Designing a small protein against ribokinase

Ribokinase presents a site made largely of β-strands and loops, where greasy side chains lie among exposed backbone amides and carbonyls. A binder must cover the nonpolar surface while replacing the hydrogen bonds that water provides to the polar groups.

Target sequence: MPAKVVVVGSLNMDLVTRASRLPRAGETLIGQTFSTVPGGKGANQAVASARLGADVSMIGCVGTDAYGTQLREALRVEGIDCQAVSTVDGSSGVALIVVDDSSQNAIVIVAGSNGELTPASLQAFDSVLQAADVIVCQLEVPMNTVGYALKRGRELGKTVILNPAPASAPLPAEWYASIDYLIPNESEAGALSGVTVDSIDSAKAAATQLIQAGAGKVIITLGSQGALFTDGQGFEHLLAPKVRAVDTTAAGDTFVGGFAAALANGKSEAEAIRFGQVAAALSVTRAGAQPSIPTLHDVQGFVPS

Starting 70-residue binder: SMEVFEGGGEVIIDLDGDDEGLEELRDFLEELVEKGKISPSLADAVLDALQQFKDNTDDKTRIRVIIRFS

All structures and outcomes here are predictions, with no measured affinity behind them. Initially, the binder's third strand pairs with the target backbone from Asn105 to Ala111, and its second helix covers neighbouring hydrophobic side chains. Mutations are always in the binder, and each mutant is compared with the parent, the best design so far.

Thr57→Leu changes a loop residue that grazes target Val110. The prediction is that this is damaging. Leucine makes no closer contact, while binder Thr61 loses target Val110 and Ala111, so the larger side chain may unsettle the loop.

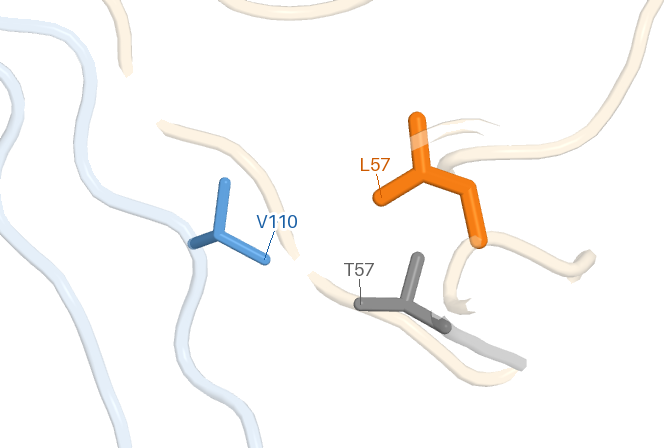
Thr57→Leu beside target Val110, with the old side chain gray, the new one orange and target residues blue. Each close-up shows one of several predicted models, with close polar atoms joined by dashes; a bond that most other predictions lack is treated as absent in the text.

In Phe5→Ala/Ala45→Val/Phe69→Val, the original residues respectively meet target Ser168 from the first strand, rest on Ala19 from the second helix, and brush Gln104 from the tail. The set is predicted to be damaging. Ala5 still touches target Ser168, Val45 shifts to target Arg21 and Leu22, and binder Thr61 loses target Ala111. No single mutation can be blamed.

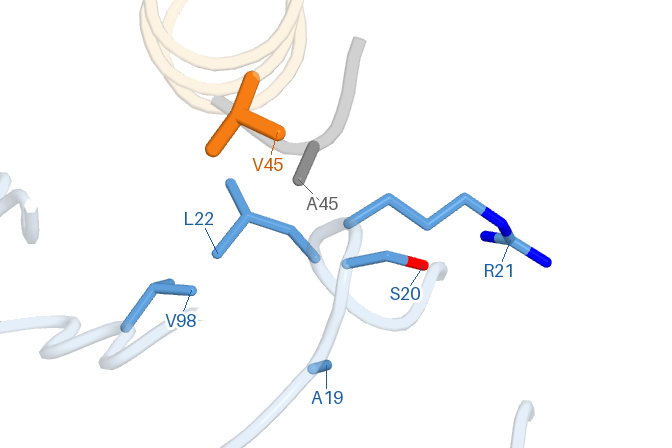
Ala45→Val with target Ala19, Arg21 and Leu22.

Leu42→Glu alters a second-helix residue lying against target Val98 and Asn105. It is predicted to be severely damaging. No reliable binding arrangement emerges, probably because a carboxylate is costly to bury against valine and near target Asp100.

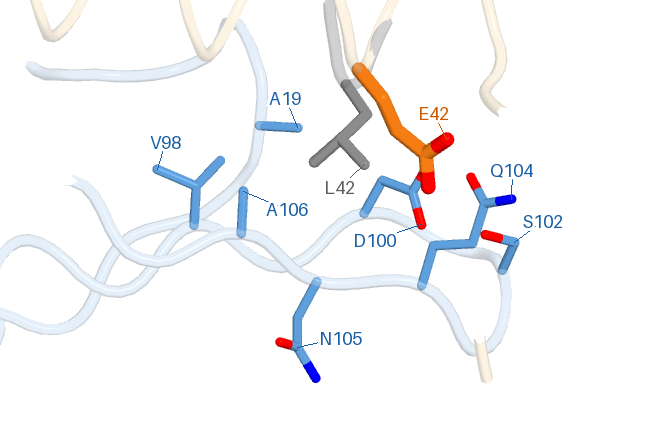
Leu42→Glu, laid onto the parent's pose, with target Val98, Asp100 and Asn105.

Lys37→Ala/Ser41→Gly/Ala45→Ser involves a backbone hydrogen bond to target Gln104, light contact with Ala19 and Asp100, and packing against Ala19, respectively. These mutations come out as damaging. The backbone bond survives, but Gly41 has no consistent partner, Ser45 only skims target Pro23, and binder Thr61 loses its packing. Glycine and serine may also weaken the helix.

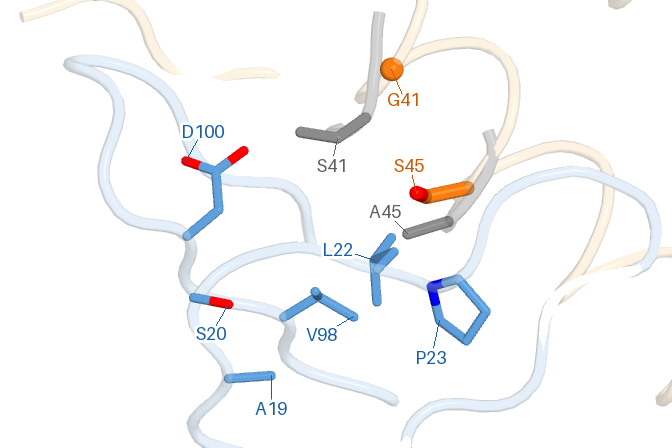
Ala45→Ser and Ser41→Gly near target Ala19, Pro23 and Asp100.

Phe53→Ile replaces the second-helix ring that spans target Leu15, Val94, Leu96 and Val110. A damaging effect is predicted. Isoleucine retains only Leu96 and Val110, and binder Leu42 and Val46 lose hydrophobic contacts too. Its β-branched shape may suit this helix and patch poorly.

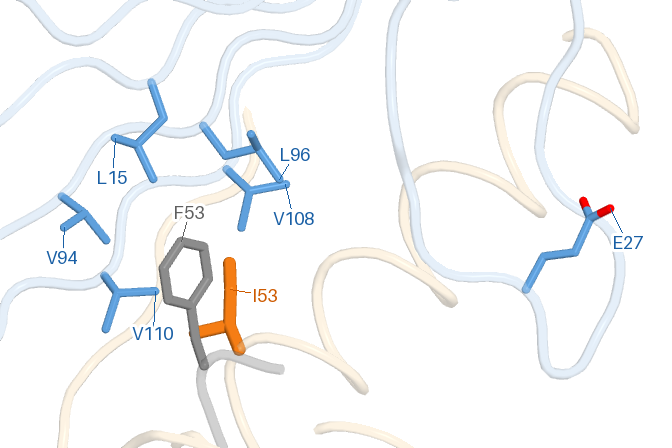
Phe53→Ile among target Leu15, Val94, Leu96 and Val110.

Arg64→Ile falls in the third strand, where arginine pairs with the backbone of target Ile109, lies against Ile109 and Pro166, and hydrogen-bonds to the Pro166 backbone. The mutation is predicted to be strongly advantageous, and this mutant becomes the parent. Isoleucine gives up the Pro166 bond but keeps the pairing and packing, while binder Arg62 and Thr61 gain bonds to the backbones of target Leu139 and Gly112. A strand-favoring hydrocarbon probably fits these nonpolar neighbours better than a flexible, charged chain.

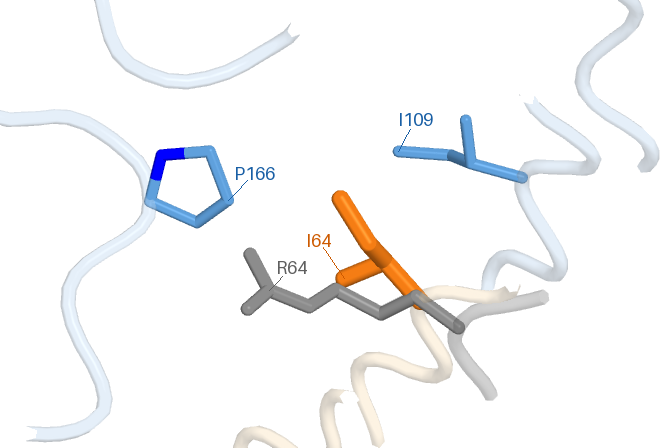
Arg64→Ile with target Ile109 and Pro166.

Next comes Phe5→His/Asn56→Lys/Thr57→Val. Binder Phe5 now contacts target Ser168, Ser187, Gly190 and Ala191, whereas the two loop residues have no lasting partners. The combination is predicted to be tolerated, with essentially no change, and the parent stays. His5 keeps target Ser168 and Ala191, Lys56 bonds to target Ser91, and Thr61 loses its bond to target Gly112. Gains and losses may cancel.

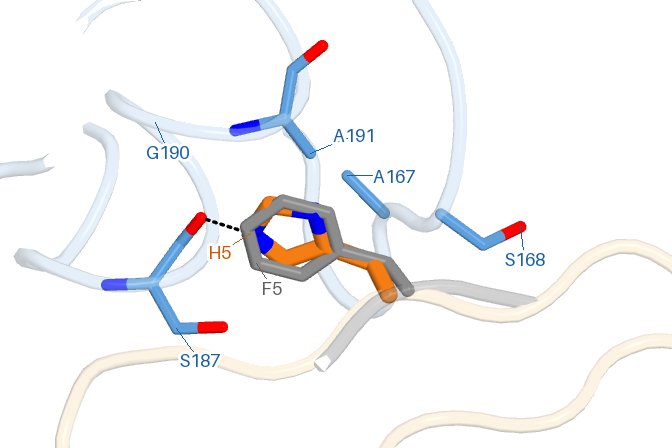
Phe5→His with target Ser168, Ser187, Gly190 and Ala191.

Ser39→Arg/Arg68→Asn/Phe69→Leu faces the target's Asp100–Asn105 stretch. Binder Ser39 bonds to Asp100 and, through its backbone, Gln104; Arg68 pairs with Asn105; Phe69 grazes Gln104. The prediction is advantageous, so all three are carried forward. Both backbone links persist, Arg39 trades target Asp100 for contact with Ser102, and Leu69 makes no regular contact. Asn68 adds packing and another hydrogen bond to target Asn105, a plausible but unisolated source of the gain.

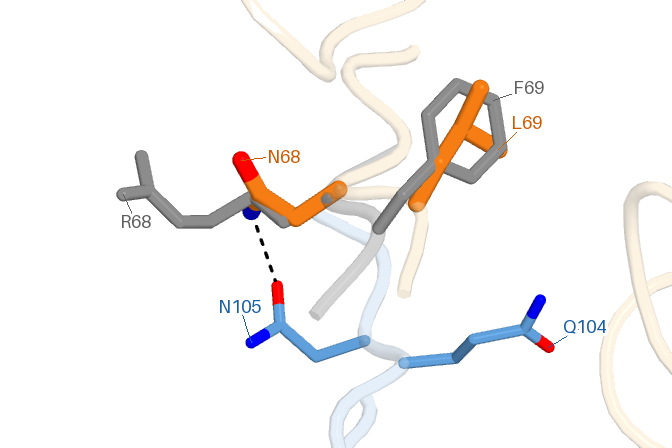
Arg68→Asn and Phe69→Leu beside target Gln104 and Asn105.

With Phe5→Met/Arg39→Tyr/Ile67→Asp, the outgoing residues respectively touch target Ser168, Gly190 and Ala191; meet Ser102 and Gln104; and skim Asn105 and Ala106. This mutant is predicted to be heavily damaging to binding. Its placement is too uncertain to assign contacts. Aspartate could disrupt the pairing strand, although the other mutations may contribute.

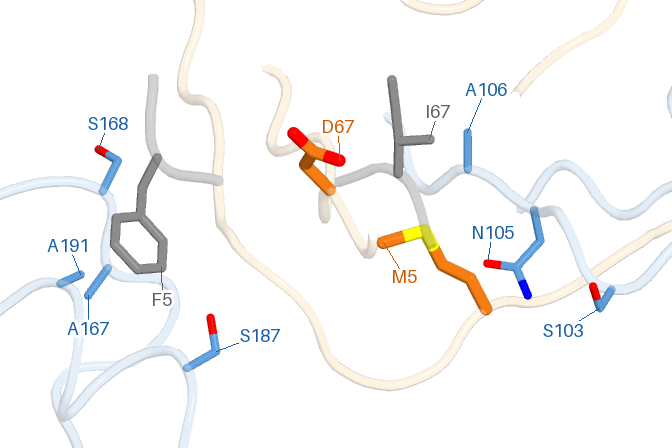
Phe5→Met and Ile67→Asp, laid onto the parent's pose, near target Asn105, Ala106, Ser168 and Ala191.

Arg62→Leu changes a third-strand residue that pairs with target Ala111 and bonds to the Leu139 backbone. Severe damage is predicted. The binder has no dependable position on the target. Leucine's side chain cannot donate a hydrogen bond, and it probably suits the acidic neighbourhood of target Glu140 less well than arginine.

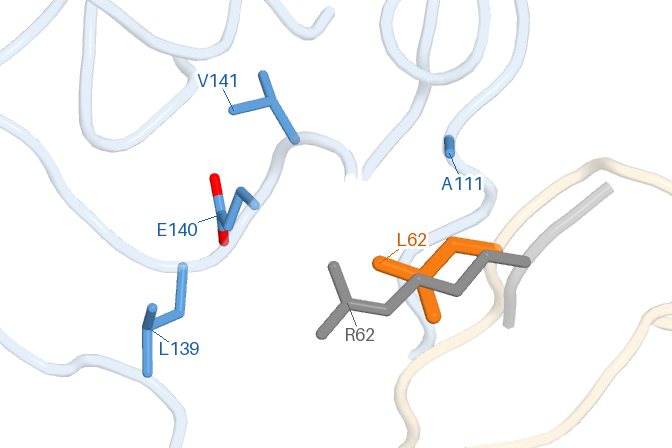
Arg62→Leu with target Ala111, Leu139 and Glu140.

Phe5→Leu/Ile38→Thr/Phe53→Asp affects the ring against target Ser168, Gly190 and Ala191, a loop residue brushing Gln104, and the ring now against Ile30, Val94 and Val110. Together they are predicted to be highly damaging. No convincing complex forms in the prediction. Aspartate on the greasy patch is a likely culprit, but is not tested alone.

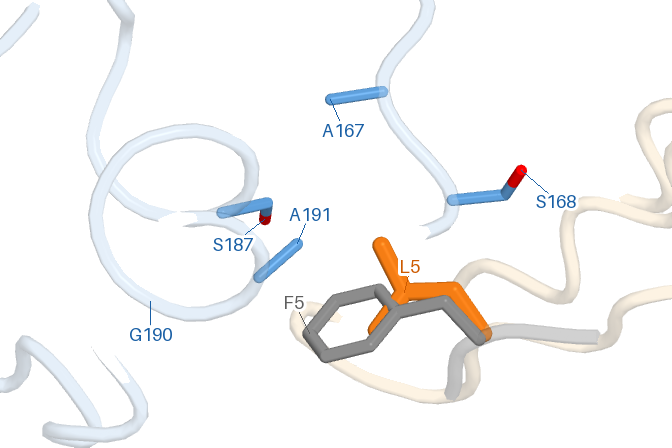
Phe5→Leu with target Ser168, Gly190 and Ala191.

In Ser1→Gly/Glu3→Thr/Phe53→Leu, binder Ser1 has no stable partner, Glu3 lightly touches target Ser168 and Ala169, and Phe53 covers the same hydrophobic patch. The trio is predicted to be advantageous and gives a new parent. Thr3 bonds to target Ser168 and rests against Ala169, while Leu53 reaches target Leu22, Val94, Leu96 and Val110. Binder Arg39 and Asn56 gain bonds to target Ser102 and Ser91. Leucine may fit the helix better than isoleucine, though the credit cannot be divided among these mutations.

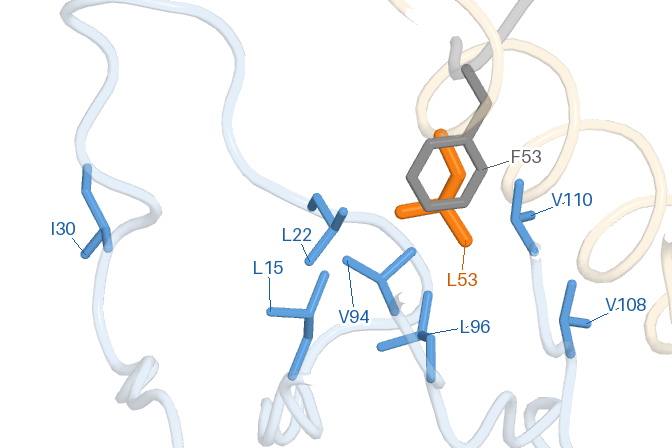
Phe53→Leu among target Leu22, Val94, Leu96 and Val110.

Asp14→Arg/Leu22→Val/Ile63→Val changes a second-strand residue grazing target Ser168, a first-helix residue without steady contact, and a third-strand residue skimming target Ile109 and Val110. The predicted effect is very damaging, and the parent stays. Arg14 bonds to the backbones of target Leu139 and Pro166, but binder Arg62 loses its Leu139 bond. The arginines may compete.

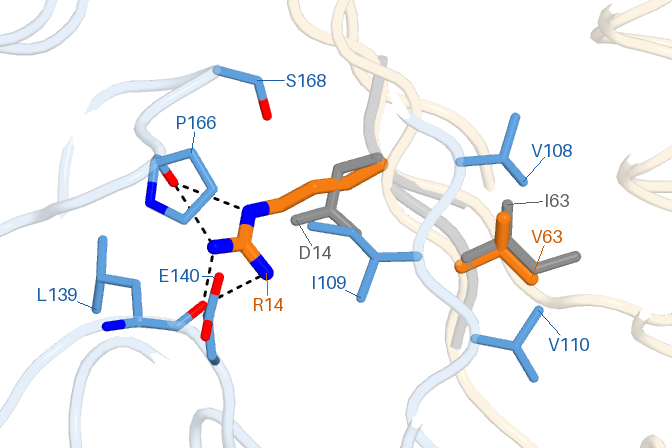
Asp14→Arg and Ile63→Val with target Ile109, Val110, Leu139 and Pro166.

Leu22→Val/Gln52→Glu/Arg62→Glu combines that first-helix mutation with changes to Gln52, which brushes the target's own Leu22, and Arg62, which holds target Ala111 and Leu139. This set is predicted to be severely damaging. Glu52 meets target Leu29; Glu62 keeps the strand pairing but loses the Leu139 bond. Like leucine, glutamate lacks a side-chain donor, and it may also repel target Glu140.

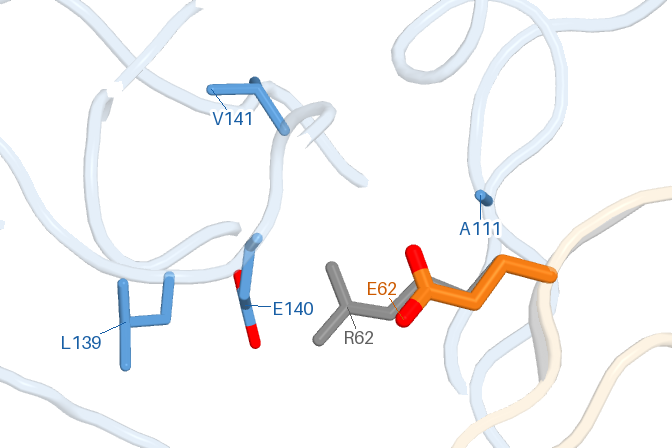
Arg62→Glu with target Ala111, Leu139 and Glu140.

Asp14→Arg alone replaces the aspartate at the edge of target Ser168. It is predicted to be strongly damaging. Arg14 again bonds to target Leu139 and Pro166 as binder Arg62 loses Leu139. This mutation therefore suffices for a large loss, probably by crowding two positive charges together. New hydrogen bonds need not be a net gain.

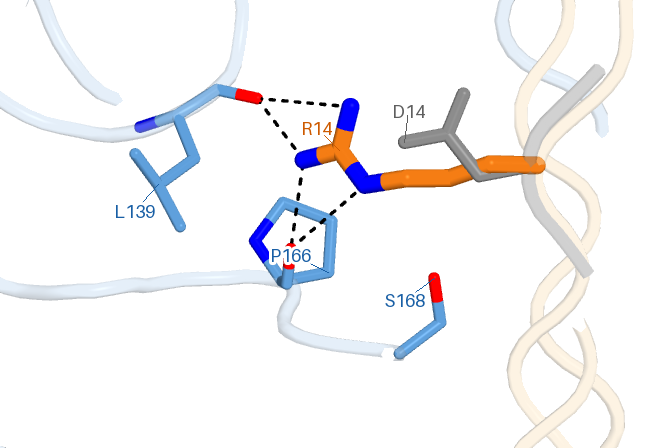
Asp14→Arg with target Leu139, Pro166 and Ser168.

Val46→Ala/Ala49→Gly/Thr61→Ala involves helix residues that respectively contact target Val108 and graze Leu96 and Val98, plus a loop residue that touches Val110 and bonds to Gly112. The prediction is heavily damaging, leaving the parent in place. Ala46 and Gly49 make only glancing contacts, and Ala61 has no consistent partner. The smaller side chains probably leave the hydrophobic face undercovered.

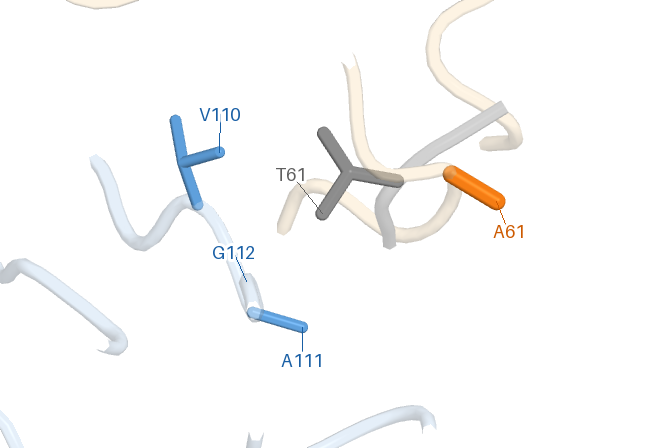
Thr61→Ala with target Val110, Ala111 and Gly112.

The best design carries Ser1→Gly/Glu3→Thr/Ser39→Arg/Phe53→Leu/Arg64→Ile/Arg68→Asn/Phe69→Leu. It is predicted to bind far better than the start, with a confidently modelled interface.

Final sequence: GMTVFEGGGEVIIDLDGDDEGLEELRDFLEELVEKGKIRPSLADAVLDALQQLKDNTDDKTRIIVIINLS

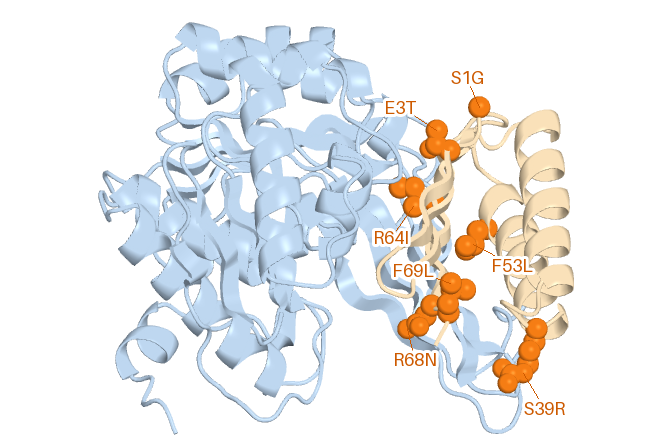
The final complex, with the target pale blue, the binder pale orange and side chains that differ from the start as orange spheres.

The predictions favor a strand whose positions 62, 64, 66 and 68 pair with target Ala111, Ile109, Ile107 and Asn105. The clearest side-chain preferences are isoleucine at 64, against target Ile109 and Pro166, and arginine at 62, donating to the Leu139 backbone. Alongside, binder Leu42, Val46, Leu50 and Leu53 supply hydrophobic bulk over target Val94, Leu96, Val98, Val108 and Val110. Less firmly, the results support binder Thr3 and Phe5 near target Ser168, Thr61 near Gly112, and Arg39 and Asn68 along the polar Ser102–Asn105 stretch. They argue against acids on the hydrophobic face, isoleucine at 53, leucine at 57, arginine at 14, and jointly shrinking the side chains at 46, 49 and 61.